User: How can a nanobody grip a site that mixes greasy leucines and a proline with polar amides and charged arginines? The target is a YCII-related domain-containing protein from Sphingobacteriales bacterium UPWRP_1.

Target: MLTTNPKINFTHEGTAMAVTPDYINAQIAKMKTYTLLLLKSGPNRGNYTNDELNNLQAGHLKHIFEMKLSGKLSIVGPLLSNGNLRGIGIFNASEEEVTQLMAEDPSVKAGLLTVETHPWLGLPGDALPE

Starting nanobody: QVQLVESGGGSVQAGGSLRLSCAASGVTGYILAMGWFRQAPGKQREFVAAIDIVLEMFYYADSVKGRFTITRDNAKNTMYLQMDSLKPEDTAVYYCNAKIIDGSGKRYLYWGQGTQVTVSS

Predicted starting complex, target first:
Amino acid sequence: MLTTNPKINFTHEGTAMAVTPDYINAQIAKMKTYTLLLLKSGPNRGNYTNDELNNLQAGHLKHIFEMKLSGKLSIVGPLLSNGNLRGIGIFNASEEEVTQLMAEDPSVKAGLLTVETHPWLGLPGDALPE
Amino acid sequence: QVQLVESGGGSVQAGGSLRLSCAASGVTGYILAMGWFRQAPGKQREFVAAIDIVLEMFYYADSVKGRFTITRDNAKNTMYLQMDSLKPEDTAVYYCNAKIIDGSGKRYLYWGQGTQVTVSS
């Protein structure tokens, strides 16, 4: 009975397929260049009081969410682990533009964070699942 | 099993200082935040200070601003509360807490057993 339903189409986009070399090549052909931002601990953290750090962090978060609302920044978040790498971001913008955008970040200006960028191949439309 | 253990409580005269420690053990995930609360006899537990570890932000109750400083040893899952210029009204049992996320992404809140701080006039 289910095989006669014309509204169900298991051979179209979104149907599970075997992962073949042709499938992989098709996915790679869709990839576009984005910019991966790495935010790392900067040298000046010891220079500030907790209140100053709070103010700089608030300005940093405002800057981050302004870039998200503008459509430049897609995926962003802090690492939970302790270490030199503090956060990542994926931008729809060049490395030069990301560097310029991050130069305006209060935490970067203050030396709390340093910026490292890498060109990054991603699949357009990728998102964090619910 | 996660345990939080406070230490460093004791008795001091007004104007004195104490340093409380809160050591977290048995943590298999990540600590998102740690905080200090206090409860005087006959009163509700009140917020004292906290650190949001992920956002690296620091919070203080108005009654302790400028006198108390929260810090953390990132390497040891230990939080400290430096209490300076102590007043008799700071007399309370001080509790630490920690918000922890486990490997499955589930979040938990843990409390310590408390340490007594007594400030005599």
């Amino acid at each position: 009975m289910l095989t006669t339903n014309p509204k169900i189409n298991f051979t179209h986009e979104g149907t599970a397929m075997a992962v073949t070399p042709d499938y992989i090549n098709a996915q790679i052909a869709k990839m576009k260049t984005y910019t991966l931002l790495l935010l790392k601990s900067g040298p000046n953290r010891g220079n500030y009081t907790n209140d100053e750090l709070n103010n700089l962090q608030a300005g940093h978060l405002k800057h981050i969410f302004e870039m998200k609302l503008s459509g430049k920044l897609s995926i962003v978040g802090p690492l939970l682990s302790n270490g030199n790498l503090r956060g990542i971001g994926i931008f729809n913008a060049s490395e030069e533009e990301v560097t310029q955008l991050m130069a305006e970040d209060p935490s970067v200006k203050a030396g709390l964070l340093t910026v490292e960028t890498h060109p990054w191949l991603g699949l357009p439309g990728d998102a964090l699942p619910e | 099993q996660v345990q939080l253990v406070e230490s460093g409580g004791g008795s001091v005269q007004a104007g004195g200082s104490l340093r409380l420690s809160c050591a977290a053990s048995g943590v298999t995930g990540y600590i998102l935040a740690m905080g200090w609360f206090r409860q005087a006899p006959g009163k509700q537990r009140e917020f004292v200070a906290a650190i949001d570890i992920v956002l690296e932000m620091f919070y203080y109750a108005d009654s302790v601003k400028g006198r108390f400083t929260i810090t953390r040893d990132n390497a040891k899952n230990t939080m400290y509360l430096q209490m300076d210029s102590l007043k008799p009204e700071d007399t309370a049992v001080y509790y630490c807490n920690a918000k922890i996320i486990d490997g499955s992404g589930k979040r938990y809140l843990y409390w310590g057993q408390g340490t007594q701080v007594t400030v005599s006039s």

Reply: In general, it must cover the nonpolar groups without leaving buried polar ones unpaired. The starting binder meets the site mostly through CDR2, where its Glu56 forms salt bridges with target Arg45 and Arg86. Numbering is sequential along each chain, rather than by an antibody scheme. All structures and binding outcomes here are computed predictions, and none has been measured.

User: Taking that design as the template, and always comparing with the best so far, what does L55F do?

Reply: It scores above the start and becomes the template. Binder Leu55, in CDR2, makes a backbone hydrogen bond to target Gln57. Phenylalanine keeps it and also reaches target Leu61 and Pro78, so its ring probably covers nonpolar surface that leucine misses. Binder Leu32 also settles against target Leu80.

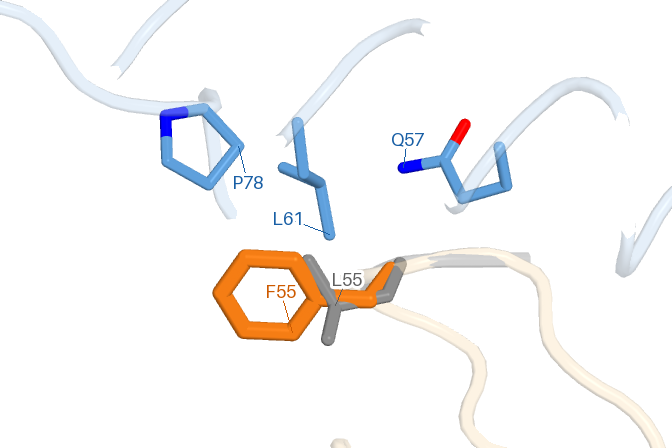
L55F near target Gln57, Leu61 and Pro78, with the old side chain gray, the new one orange and target residues blue. In every panel, a dashed line is a polar contact in that particular model; the text counts only contacts that most of the models share.

User: What about I53Y, also in CDR2?

Reply: It scores level with the template, which stays. Isoleucine only grazes target Asn82 and Arg86, and tyrosine grazes just Arg86, so the ring finds little to hold. Binder Arg72 also comes near Arg86, a like charge.

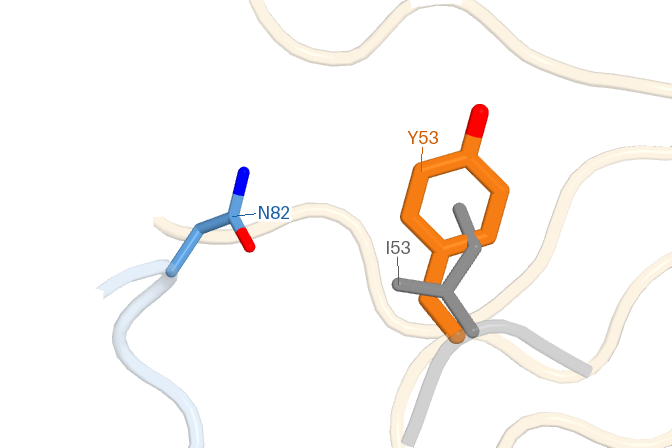
I53Y beside target Asn82.

User: And F55L/S104Y?

Reply: This mutant is a poorer predicted binder. Leu55 gives up target Leu61 and Pro78, and binder Leu32 loses target Leu80. Position 104, in CDR3, makes no lasting contact as either residue. Since L55F helped alone, its reversal is the likely cause.

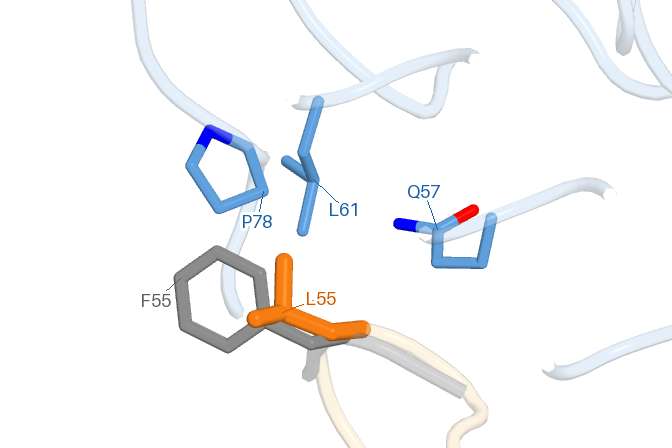
F55L with target Gln57, Leu61 and Pro78.

User: How does F58R fare?

Reply: It scores far below the template. Binder Phe58, in CDR2, lies against Asn50, Leu53 and Asn54 on a target helix. Arginine hydrogen-bonds to Asn50 and keeps the backbone bond to Asn54, but loses the packing with Leu53 and Asn54. The backbone bond from binder framework Ile70 to Asn50 goes too. A flexible, charged chain seems a poor substitute for the flat ring.

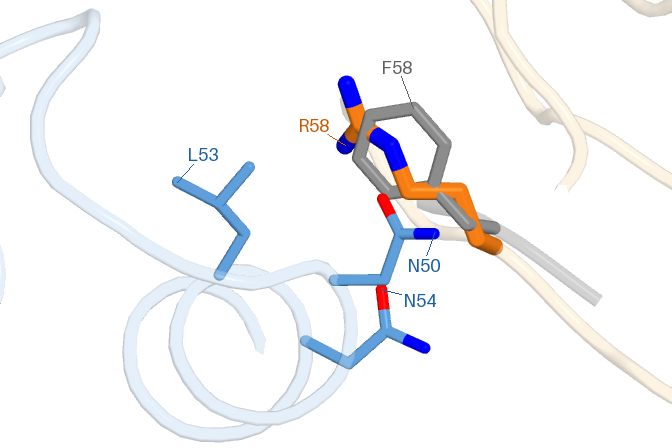
F58R with target Asn50, Leu53 and Asn54.

User: What happens with L32I, in CDR1?

Reply: Predicted binding is about unchanged, so the template stands. Leucine rests against target Leu80, while isoleucine only brushes it. Loosening this contact apparently costs little.

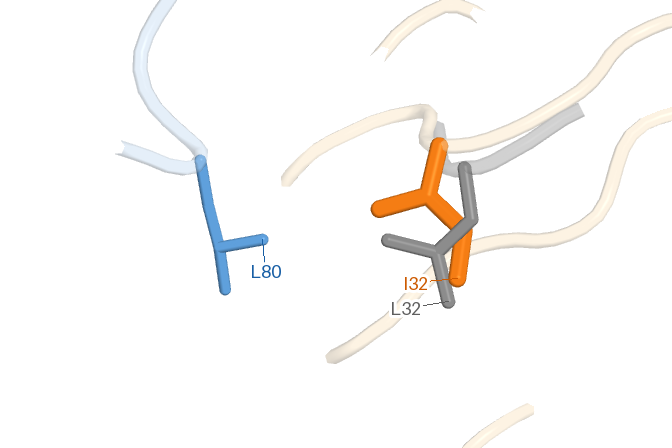
L32I beside target Leu80.

User: And F58I?

Reply: It is a poorer predicted binder. Isoleucine keeps the contact with target Asn50 and the backbone bond to Asn54, but no longer lies against Leu53 and Asn54, and binder Ile70 again loses its bond. Being hydrophobic is apparently not enough here.

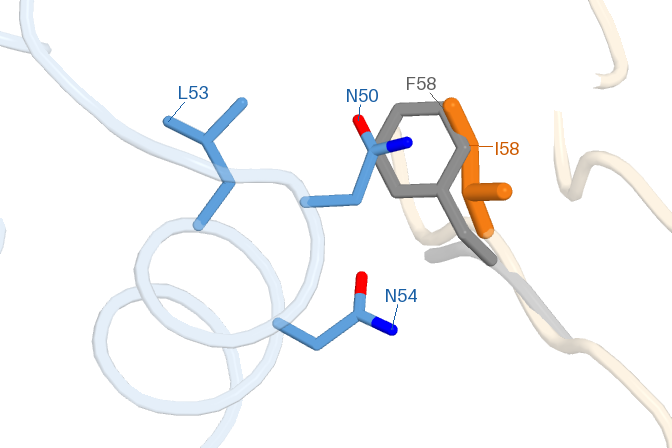
F58I with target Asn50, Leu53 and Asn54.

User: What does Y30N/F55W give?

Reply: A better predicted binder, and both mutations enter the template. In CDR1, Asn30 keeps tyrosine's contacts with target Leu80 and Ser81, and adds contact with Asn82 and a hydrogen bond to its backbone. Trp55 has the same partners as phenylalanine. New backbone bonds also join binder Ile31 to target Asn82 and binder Ile53 to target Arg86. The small amide may let the loops fit closer, or the larger ring may cover more surface; their shares cannot be separated.

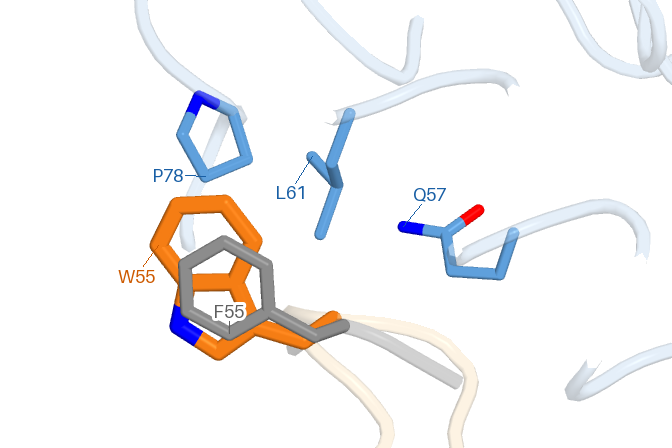
F55W with target Gln57, Leu61 and Pro78.

User: How about L32I/F58W?

Reply: The pair scores below the template. Ile32 again only skims target Leu80, though binder Ile101 gains contact there. Trp58 reaches target Asn50 and Leu53 but loses the packing with Asn54, and binder Asn30 and Ile31 lose their bonds to target Asn82. L32I was neutral on the earlier template, which casts suspicion on tryptophan without isolating it.

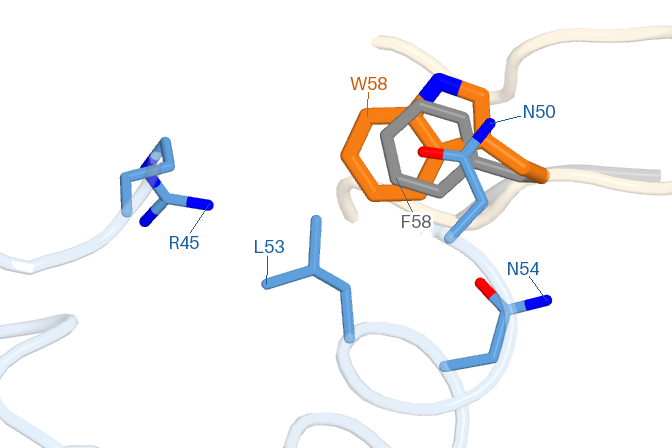
F58W with target Arg45, Asn50, Leu53 and Asn54.

User: And I53Y/I101L?

Reply: This mutant scores above the template and replaces it, with both mutations kept. Tyr53 makes the same backbone bond to target Arg86 as isoleucine. In CDR3, Leu101 sits against target Leu80, which Ile101 hardly reaches in the outgoing template. With I53Y neutral earlier, better nonpolar packing by leucine is a plausible reason, but I101L is not tested alone.

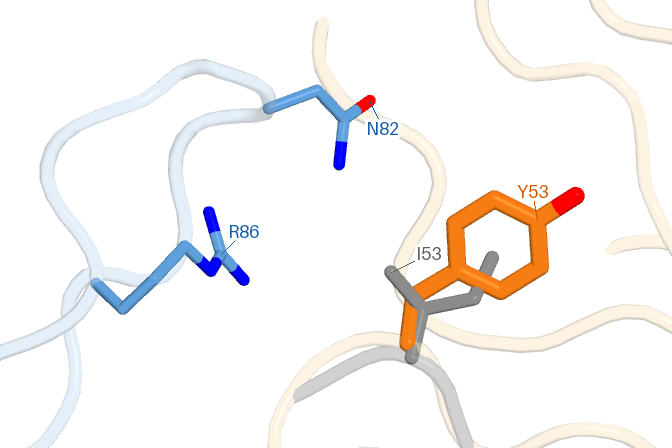
I53Y with target Asn82 and Arg86.

User: What is the result of F58L?

Reply: It is a far poorer predicted binder. Leucine keeps target Asn50 and the backbone bond to Asn54 but gives up the packing with Leu53 and Asn54. Binder Met57 also slips off Asn54. Like isoleucine, leucine seems unable to span the helix surface as phenylalanine does.

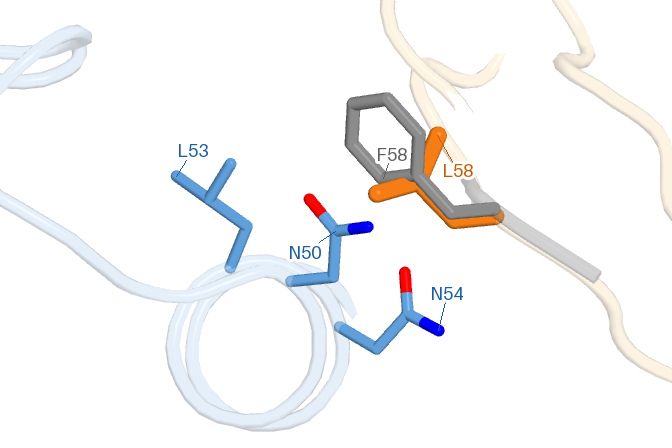
F58L with target Asn50, Leu53 and Asn54.

User: What about M57T, in CDR2?

Reply: It scores about the same and is not carried forward. Methionine touches target Asn54 and Gln57, the shorter threonine only Gln57. That extra reach appears dispensable.

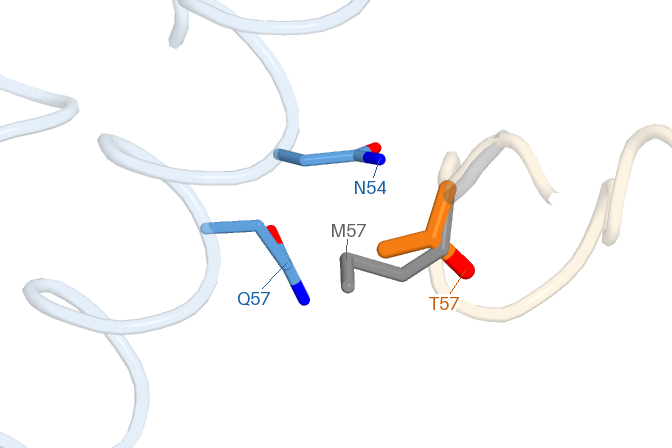
M57T with target Asn54 and Gln57.

User: And L32F?

Reply: The mutant falls below the template in score. Leucine contacts target Leu80, whereas phenylalanine finds no stable partner. Since isoleucine's looser contact was tolerated, the ring may simply fit this space badly.

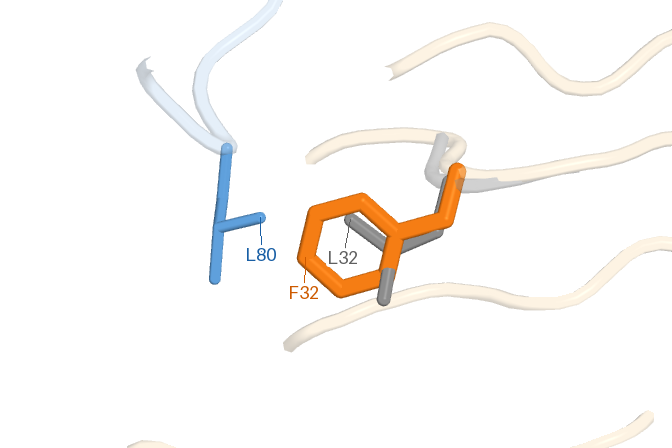
L32F beside target Leu80.

User: How does W55F/F58W compare?

Reply: It scores far below the template. Phe55 still meets target Gln57, Leu61 and Pro78, and Trp58 still meets Asn50, Leu53 and Asn54, so the contacts do not explain the drop. Both mutants carrying Trp58 lose ground, but each has a second mutation.

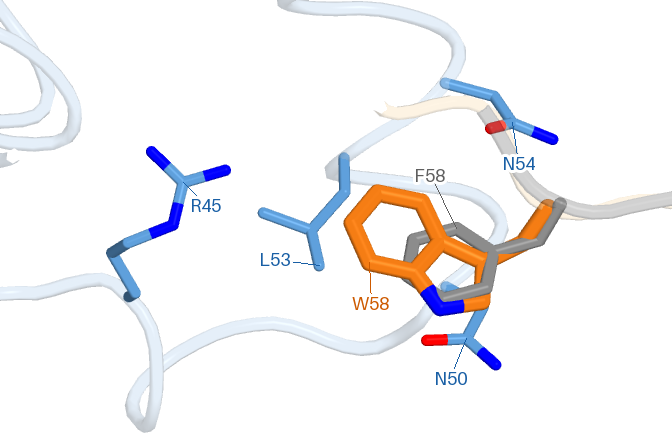
F58W with target Arg45, Asn50, Leu53 and Asn54.

User: What does W55T/M57Y do?

Reply: It gives a much poorer predicted binder. Thr55 retains the backbone bond to target Gln57 but leaves Leu61 and Pro78. Tyr57 keeps methionine's partners and adds target Ala58 and Leu61, yet the pair still loses. The missing ring at 55 is a likely cause, in line with the leucine comparison, though tyrosine may contribute.

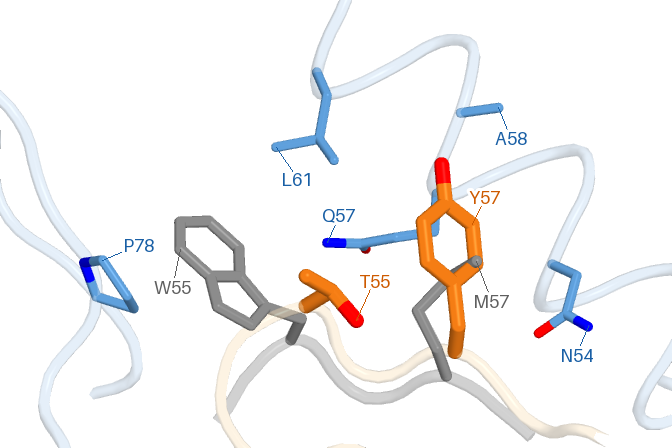
W55T/M57Y with target Asn54, Gln57, Ala58, Leu61 and Pro78.

User: And V54S/M57H?

Reply: Its score lies far below the template's. In the template, binder Val54 nestles against target Pro78 and Leu80, and Met57 against target Asn54 and Gln57. The mutant cannot be placed reliably on the target, so its contacts are unknown. Putting polar serine against that greasy patch could be costly, but histidine may share the blame.

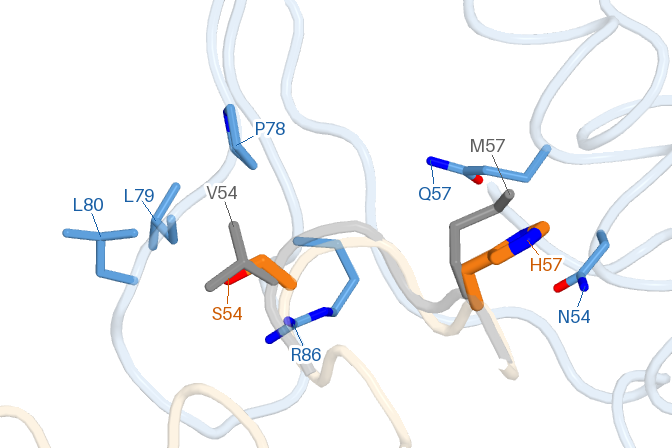
V54S/M57H laid onto the template's pose, with target Asn54, Gln57, Pro78, Leu79, Leu80 and Arg86.

User: Which design comes out best overall?

Reply: The one carrying Y30N/I53Y/L55W/I101L relative to the start. It is a far better predicted binder than the starting nanobody, with a confidently modelled interface.

Final nanobody: QVQLVESGGGSVQAGGSLRLSCAASGVTGNILAMGWFRQAPGKQREFVAAIDYVWEMFYYADSVKGRFTITRDNAKNTMYLQMDSLKPEDTAVYYCNAKILDGSGKRYLYWGQGTQVTVSS

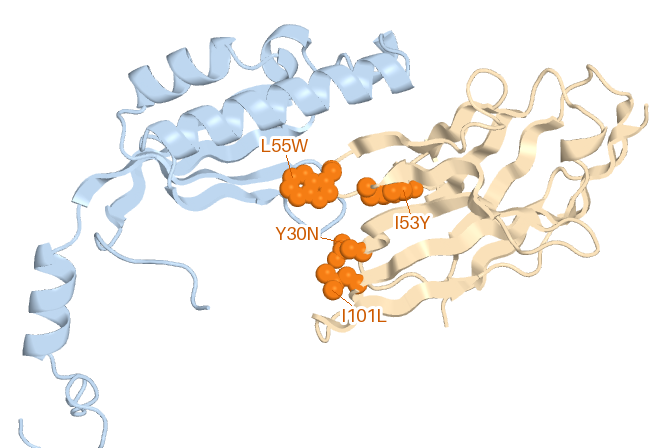
The final complex, with the target pale blue, the binder pale orange and side chains that differ from the start as orange spheres.

User: So what does this target want from a binder?

Reply: The predictions favor two aromatic anchors in CDR2: phenylalanine at 58, across target Asn50, Leu53 and Asn54, and a ring at 55, tryptophan in the best design, over target Leu61 and Pro78. Around target Leu80, they favor aliphatic side chains, here binder Leu32, Val54 and Leu101.

Polar contacts border this core. Binder Asn30 and Ile31 bond to target Asn82, while Glu56 pairs with target Arg45 and Arg86, and Tyr60 and Ile70 bond to target Asn50. Of these, only position 30 is varied, and never alone. Binder positions 53 and 57 show some latitude, tolerating tyrosine and threonine respectively.

The predictions argue against arginine or branched aliphatic residues at 58, phenylalanine at 32 and giving up the ring at 55. On the weaker evidence of paired mutations, they also disfavor tryptophan at 58 and serine at 54 together with histidine at 57.